A histidine on an exposed loop, beside a tyrosine-rich stretch of strands, marks the binding site on the target, a cyclophilin-like domain-containing protein from Exiguobacterium. The binder is a helical miniprotein of 71 residues. All structures and effects described here are model predictions, untested by experiment.

Target sequence: MNVIRLGLVASMVFLAGCGDDTVRKPENQEGVTSQVEELNVSIRFETNPTAEALQARLPLTLSMQDLHQNEKYFYFDEPFPTNPERVGSIRAGDVMLYGDDCLVLFYKDVETSYAYTRIGRVEDFATLEPLLGSGTVELTFQK

Starting binder sequence: NPVDEDQALFESIVDIAPAGALTREEELRQLEELLERLQAAYAAETDAQNRMVYRYLIARSREGIEQLRAQ

Computed backbone of the complex, before any changes:
């Protein structure tokens, strides 16, 4: 059974981790490649204007970047309402706004001195967490 | 890959400073140098995803610098 070869796109470009960076590209072109095509995320929203503004934009598919293997983030083109607070402790699954236009999904527990506006928490985070990986990931936020 | 190198440098500074391997003055100096380089790289960058990475690193570096200066 031949597998779909589309993945050769290039993502190969990214693999040039000389050095290592590592990427797990498709292992072979003809074998079965098991790759999650869409990761669905539902958020249990806080009750605040920031959370309401994001909720009104769903569904969204976002290509989220990674920092420090702690968080995935995405910049919107337009600002949200904000009420930043120094939250101190973050739990894996927390969804925050950084600044006024950066959505952040945390996937590790961290202590932080940075300020965020709370948006909510990922529902069923335990199912999502092993699928996030350490690099860029596409997430589909459902209504 | 320049954007990956700049991210790795940011992460190195943040990881070493909490362990006490950098003084406040040295952490501040390294973040200030990195911020200047990030701003120049961002100004020249045209790839949307790389620009997003630079924006986040710039924002985190600016806030880190601000907090160090307030100590």
């Amino acid at each position: 059974m031949n597998v779909i070869r589309l993945g050769l796109v290039a993502s190969m470009v990214f693999l040039a981790g000389c050095g290592d960076d590592t990427v797990r590209k498709p292992e072979n072109q003809e074998g079965v490649t098991s790759q999650v095509e869409e990761l669905n995320v539902s958020i249990r929203f806080e009750t605040n204007p920031t959370a309401e503004a994001l909720q009104a934009r769903l569904p969204l598919t976002l290509s989220m970047q990674d920092l420090h293997q702690n968080e995935k983030y995405f910049y919107f083109d337009e600002p949200f309402p904000t009420n930043p607070e120094r939250v101190g402790s973050i739990r894996a699954g927390d969804v925050m706004l950084y600044g006024d236009d950066c959505l952040v999904l945390f996937y590790k527990d961290v202590e932080t001195s940075y300020a965020y506006t709370r948006i909510g928490r990922v529902e069923d985070f335990a199912t999502l967490e092993p699928l996030l990986g350490s690099g860029t990931v596409e997430l589909t936020f459902q209504k | 890959n320049p954007v990956d190198e700049d991210q790795a440098l940011f992460e190195s500074i943040v990881d070493i400073a909490p362990a006490g391997a950098l003084t406040r003055e040295e952490e501040l100096r390294q973040l200030e140098e990195l911020l200047e380089r990030l701003q120049a790289a961002y100004a020249a960058e045209t790839d949307a995803q790389n620009r997003m990475v630079y924006r986040y690193l710039i924002a985190r570096s600016r806030e880190g610098i601000e907090q160090l200066r307030a100590q």

Binder helix 1 lies against target D66, L67 and H68, while helix 3 crosses target Y73, Y75 and Y98 to reach the loop carrying Y114. Each variant is compared with the parent sequence, meaning the best design up to that point.

The replacement R55→I alters a helix 3 arginine that rests on target Y75 and forms a salt bridge with target D101. The variant is predicted to be a far worse binder than the parent sequence. It has no reliable placement on the target, plausibly because isoleucine lacks the reach and charge to pair with D101.

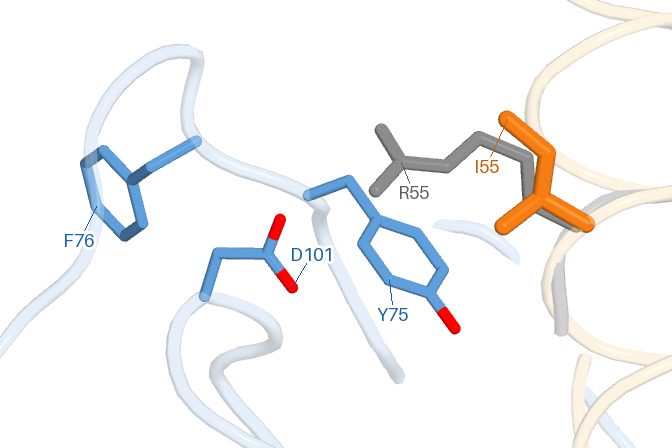
R55→I overlaid on the parent pose near target Y75 and D101, with the old side chain gray, the new one orange and target residues blue. Only one of the repeated predictions is pictured each time, with dashes for its possible hydrogen bonds; the text goes by what most predictions agree on, which may be fewer bonds.

V53→R and R55→E change the same arginine and a helix 3 valine that touches target Q65. The computed result reads as a large loss in affinity. No binding mode emerges clearly; glutamate would be expected to repel D101, although its effect is not separated from that of V53→R.

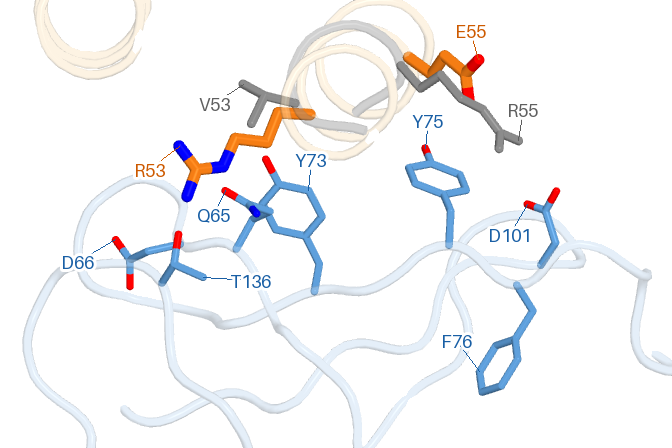
V53→R and R55→E overlaid on the parent pose near target Q65, Y75 and D101.

F10→Y, V14→S and R60→E span both contact helices. Binder F10 leans on target L67, V14 has no lasting contact, and R60 pairs with target E71 while lying against Y98 and Y114. The combination sharply weakens predicted affinity. Its pose is uncertain, and charge reversal opposite E71 is one likely contributor.

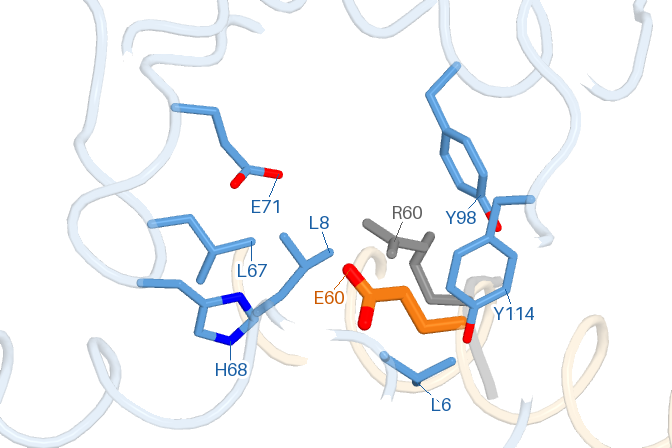
R60→E with target E71, Y98 and Y114.

E11→R accompanies V53→R, the position beside target Q65. In helix 1, E11 lies against target L67 and H68 and hydrogen bonds to the H68 backbone. With both introduced, modelled affinity falls. No dependable contacts are available, but loss of the backbone hydrogen bond or crowding near Q65 could contribute.

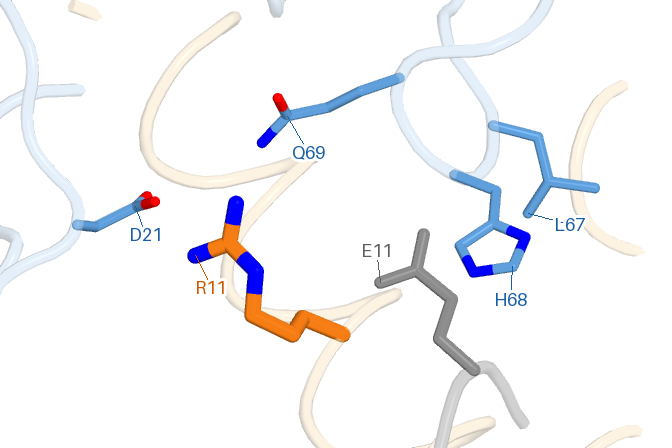
E11→R overlaid on the parent pose near target L67 and H68.

R55→E and Y56→F change the partner of target D101 and its helix 3 neighbour. Binder Y56 nestles among target L67, Y73, Y75, Y98, C102 and V104 and hydrogen bonds to E71. For this pair, predicted binding gets much worse. The complex is poorly defined, perhaps because the polar links to both D101 and E71 are removed.

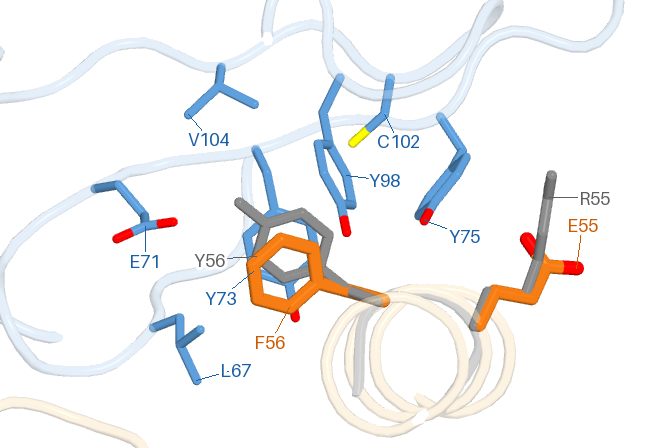
R55→E and Y56→F overlaid on the parent pose near target E71, Y73, Y75 and Y98.

F10→I and V14→M replace the helix 1 ring that meets target L67 and the valine one turn along, which has no stable partner. This variant is modelled as a much poorer binder than the parent sequence. It finds no convincing pose. Both positions stay hydrophobic, which suggests that shape matters at one or both.

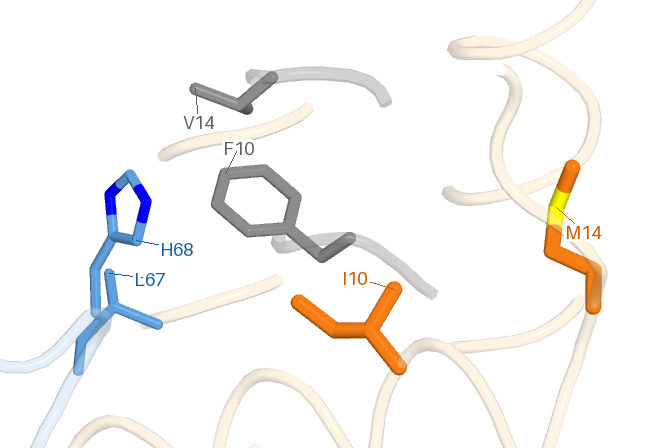
F10→I and V14→M overlaid on the parent pose near target L67 and H68.

F10→K, V53→Q and Q67→L affect, respectively, contacts with target L67 and Q65 and a hydrogen bond to the target S113 backbone. The prediction points to a large loss in affinity. The placement is unresolved. A charge beside target L67 and a leucine side chain unable to bond to S113 are both plausible costs.

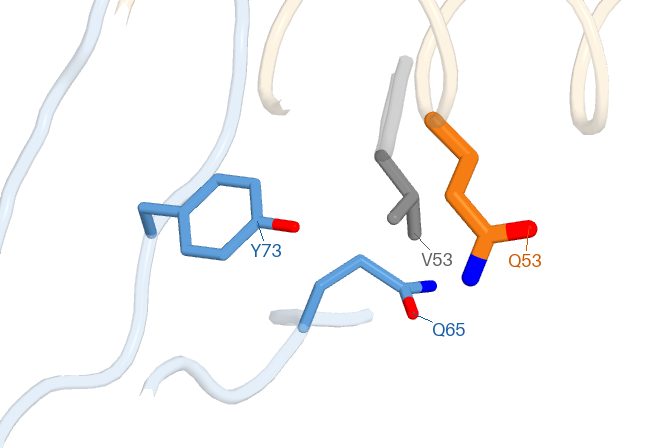
V53→Q overlaid on the parent pose near target Q65 and Y73.

D15→F exchanges a helix 1 aspartate that hydrogen bonds to target H68. This replacement greatly weakens computed affinity. No trustworthy pose remains, and the likely reason is that a bulky nonpolar ring cannot serve as the histidine's polar partner.

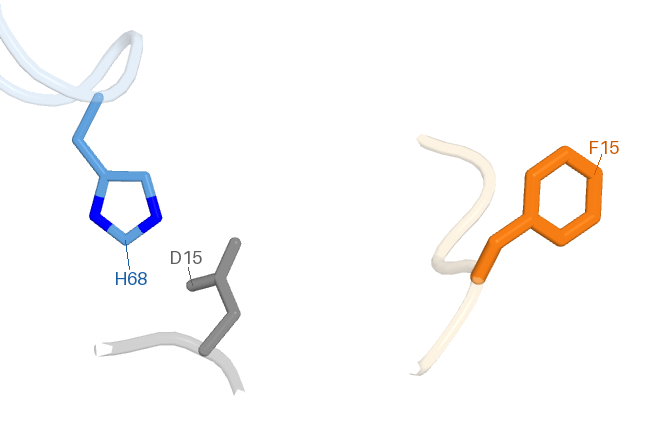
D15→F overlaid on the parent pose beside target H68.

Q49→R and Y56→F alter a helix 3 glutamine bonded to target Q65 and the tyrosine bonded to target E71. With these in place, predicted affinity falls steeply. The new contacts cannot be assigned. Phenylalanine lacks the hydroxyl that can bond to E71, a possible cost in both variants containing it, though neither isolates it.

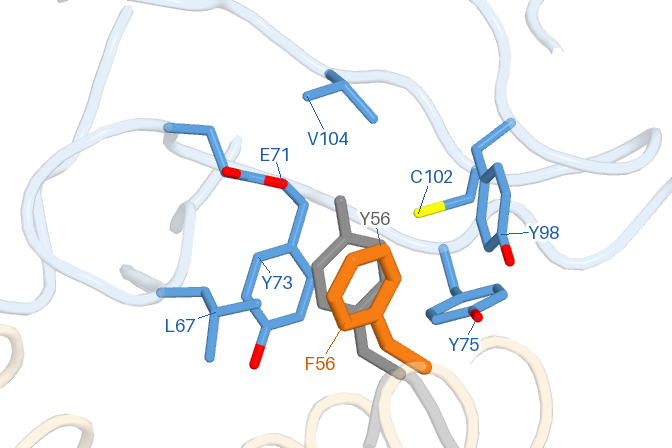
Y56→F overlaid on the parent pose among target E71, Y73, Y75 and Y98.

E11→V changes only the glutamate that lies along target L67 and bonds to the H68 backbone. Here, modelled binding gets far worse. The binder has no settled position, and valine is probably too short and nonpolar to maintain that link. The contacts do not explain why the earlier variant with E11→R suffers less.

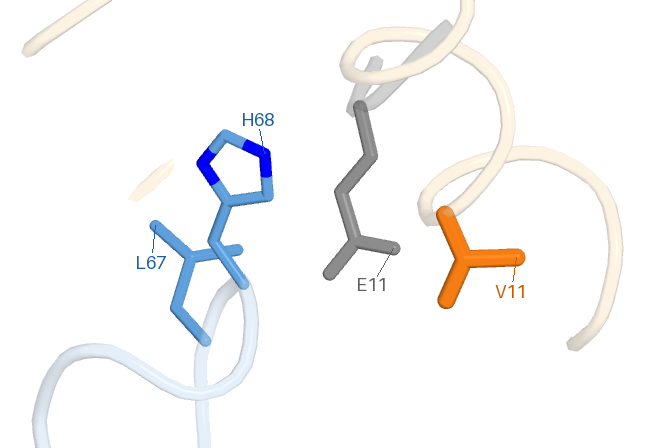
E11→V overlaid on the parent pose near target L67 and H68.

Q49→N and Q67→N shorten glutamines at opposite ends of helix 3, which bond to target Q65 and the S113 backbone, respectively. The variant is a better predicted binder and becomes the parent sequence. Binder N49 only grazes Q65, whereas N67 keeps the backbone bond and adds hydrogen bonds to the target R86 and S113 side chains. The shorter amide may fit these loops better, although the replacements are not assessed separately.

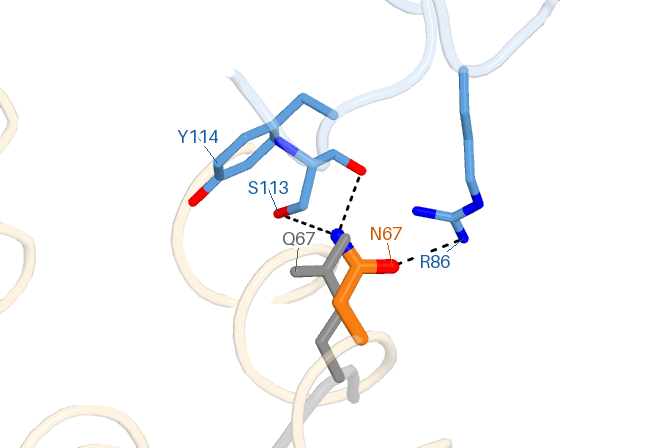
Q67→N with target R86, S113 and Y114.

V14→T places a hydroxyl at a helix 1 position with no persistent target contact. The calculation indicates a gain in affinity, and the replacement is carried forward. T14 hydrogen bonds to target H68, probably because threonine offers a polar group while preserving the branched shape of valine. Serine and methionine lack that shape, but their earlier results are confounded by other replacements.

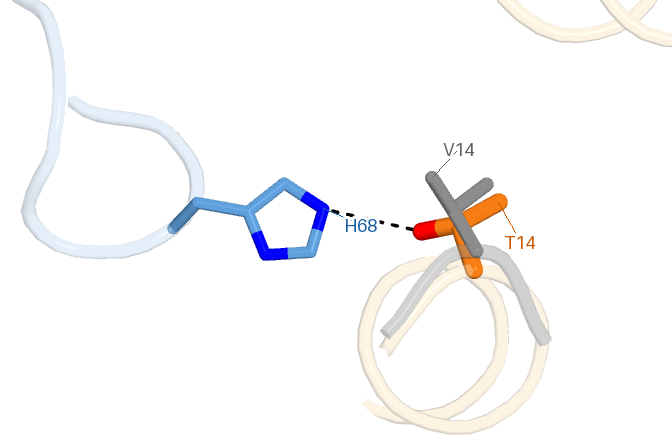
V14→T beside target H68.

A41→G and R55→K change a helix 2 alanine without a regular target partner and the arginine that meets target Y75 and D101. Together they improve predicted affinity, and both enter the parent sequence. K55 retains the Y75 contact and the salt bridge, consistent with a need for positive charge that isoleucine and glutamate cannot meet. G41 gains no partner, so the contacts leave the improvement unexplained.

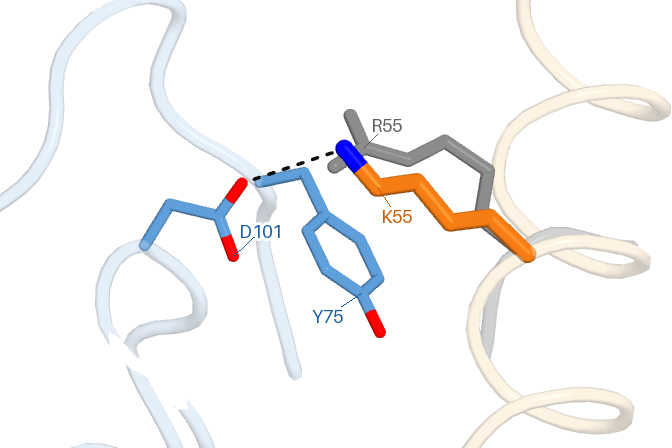
R55→K with target Y75 and D101.

Y56→L puts an aliphatic side chain in place of the ring that sits among the target tyrosines and bonds to E71. With leucine introduced, computed affinity drops sharply. No well-defined complex results. Leucine presumably fills the aromatic pocket less well and, like phenylalanine, has no hydroxyl for E71.

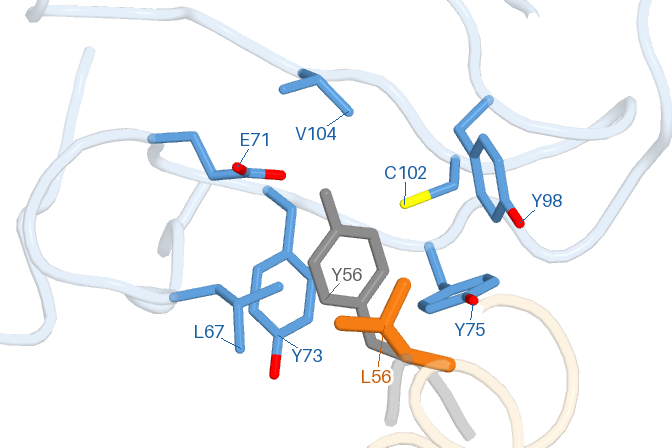
Y56→L among target L67, E71, Y73, Y75 and Y98.

A17→V, N49→D and L57→Y involve peripheral binder residues: A17 in helix 1 has no consistent contact, while N49 and L57 merely brush target Q65 and L67. For this set, predicted binding gets much worse. The pose is unreliable, and the slight original contacts do not account for so large a loss.

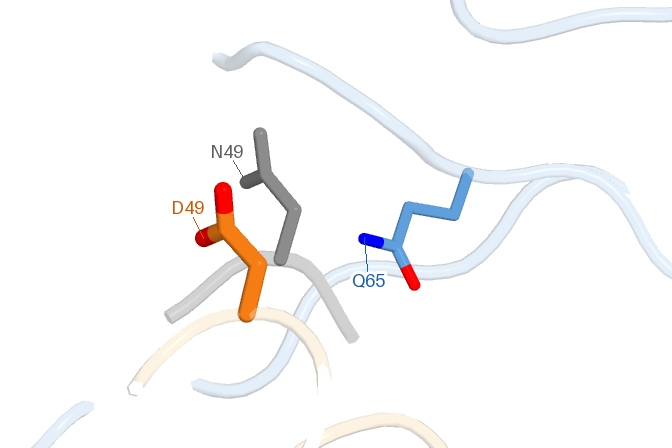
N49→D beside target Q65.

P18→K, A21→E and E36→A lie in helix 1, the following loop and helix 2, and none of the original residues holds a target contact. The variant is predicted to bind better than the parent sequence and replaces it. The new side chains also make no sustained contact, but binder D15 recovers its hydrogen bond to target H68, which had lapsed in the parent sequence. An indirect effect is plausible, such as helix 1 settling differently without proline, but no single replacement can be credited.

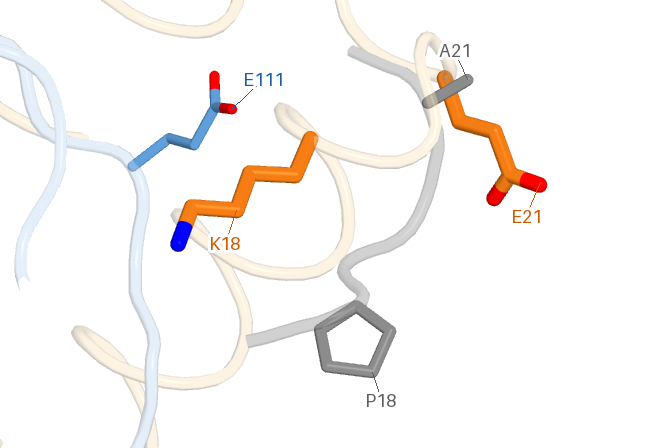
P18→K and A21→E, with the parent binder overlaid on the new pose and target E111 shown.

The best design overall has the sequence: NPVDEDQALFESITDIAKAGELTREEELRQLEELLARLQAGYAAETDANNRMVYKYLIARSREGIENLRAQ

It carries V14→T, P18→K, A21→E, E36→A, A41→G, Q49→N, R55→K and Q67→N. It is predicted to bind far better than the starting design, with a confidently modelled interface.

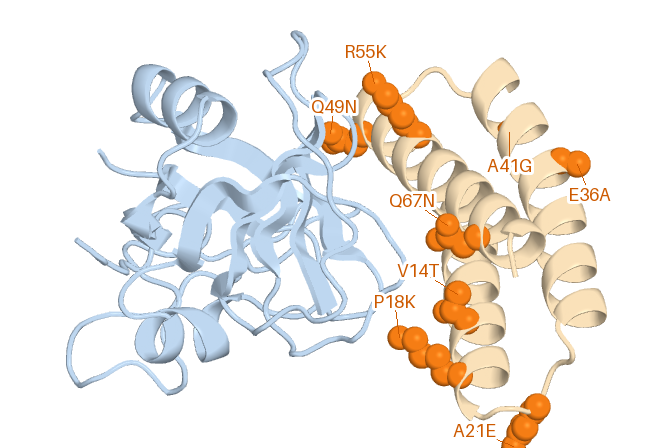
The final complex, with the target pale blue, the binder pale orange and side chains that differ from the start as orange spheres.

The predictions favor a helix 3 built around tyrosine at position 56, with its ring among the target tyrosines and its hydroxyl toward target E71. Long positive side chains flank it, K55 facing target D101 and R60 facing E71. A short amide at position 67 suits target R86 and S113. Binder M52, A59 and E63 extend the interface across target Y75, Y98 and Y114, although they are never varied.

On helix 1, the predictions favor retaining F10 against target L67 and the acidic E11 and D15 around target H68. Threonine is preferred to valine at position 14, even though its hydrogen bond does not persist in the final model. The clearest changes to avoid are nonpolar replacements at binder positions 11, 15 and 55 and leucine at position 56. Charge reversal at positions 11, 55 or 60 and removal of the Y56 hydroxyl also appear unfavorable, on the weaker evidence of combined replacements.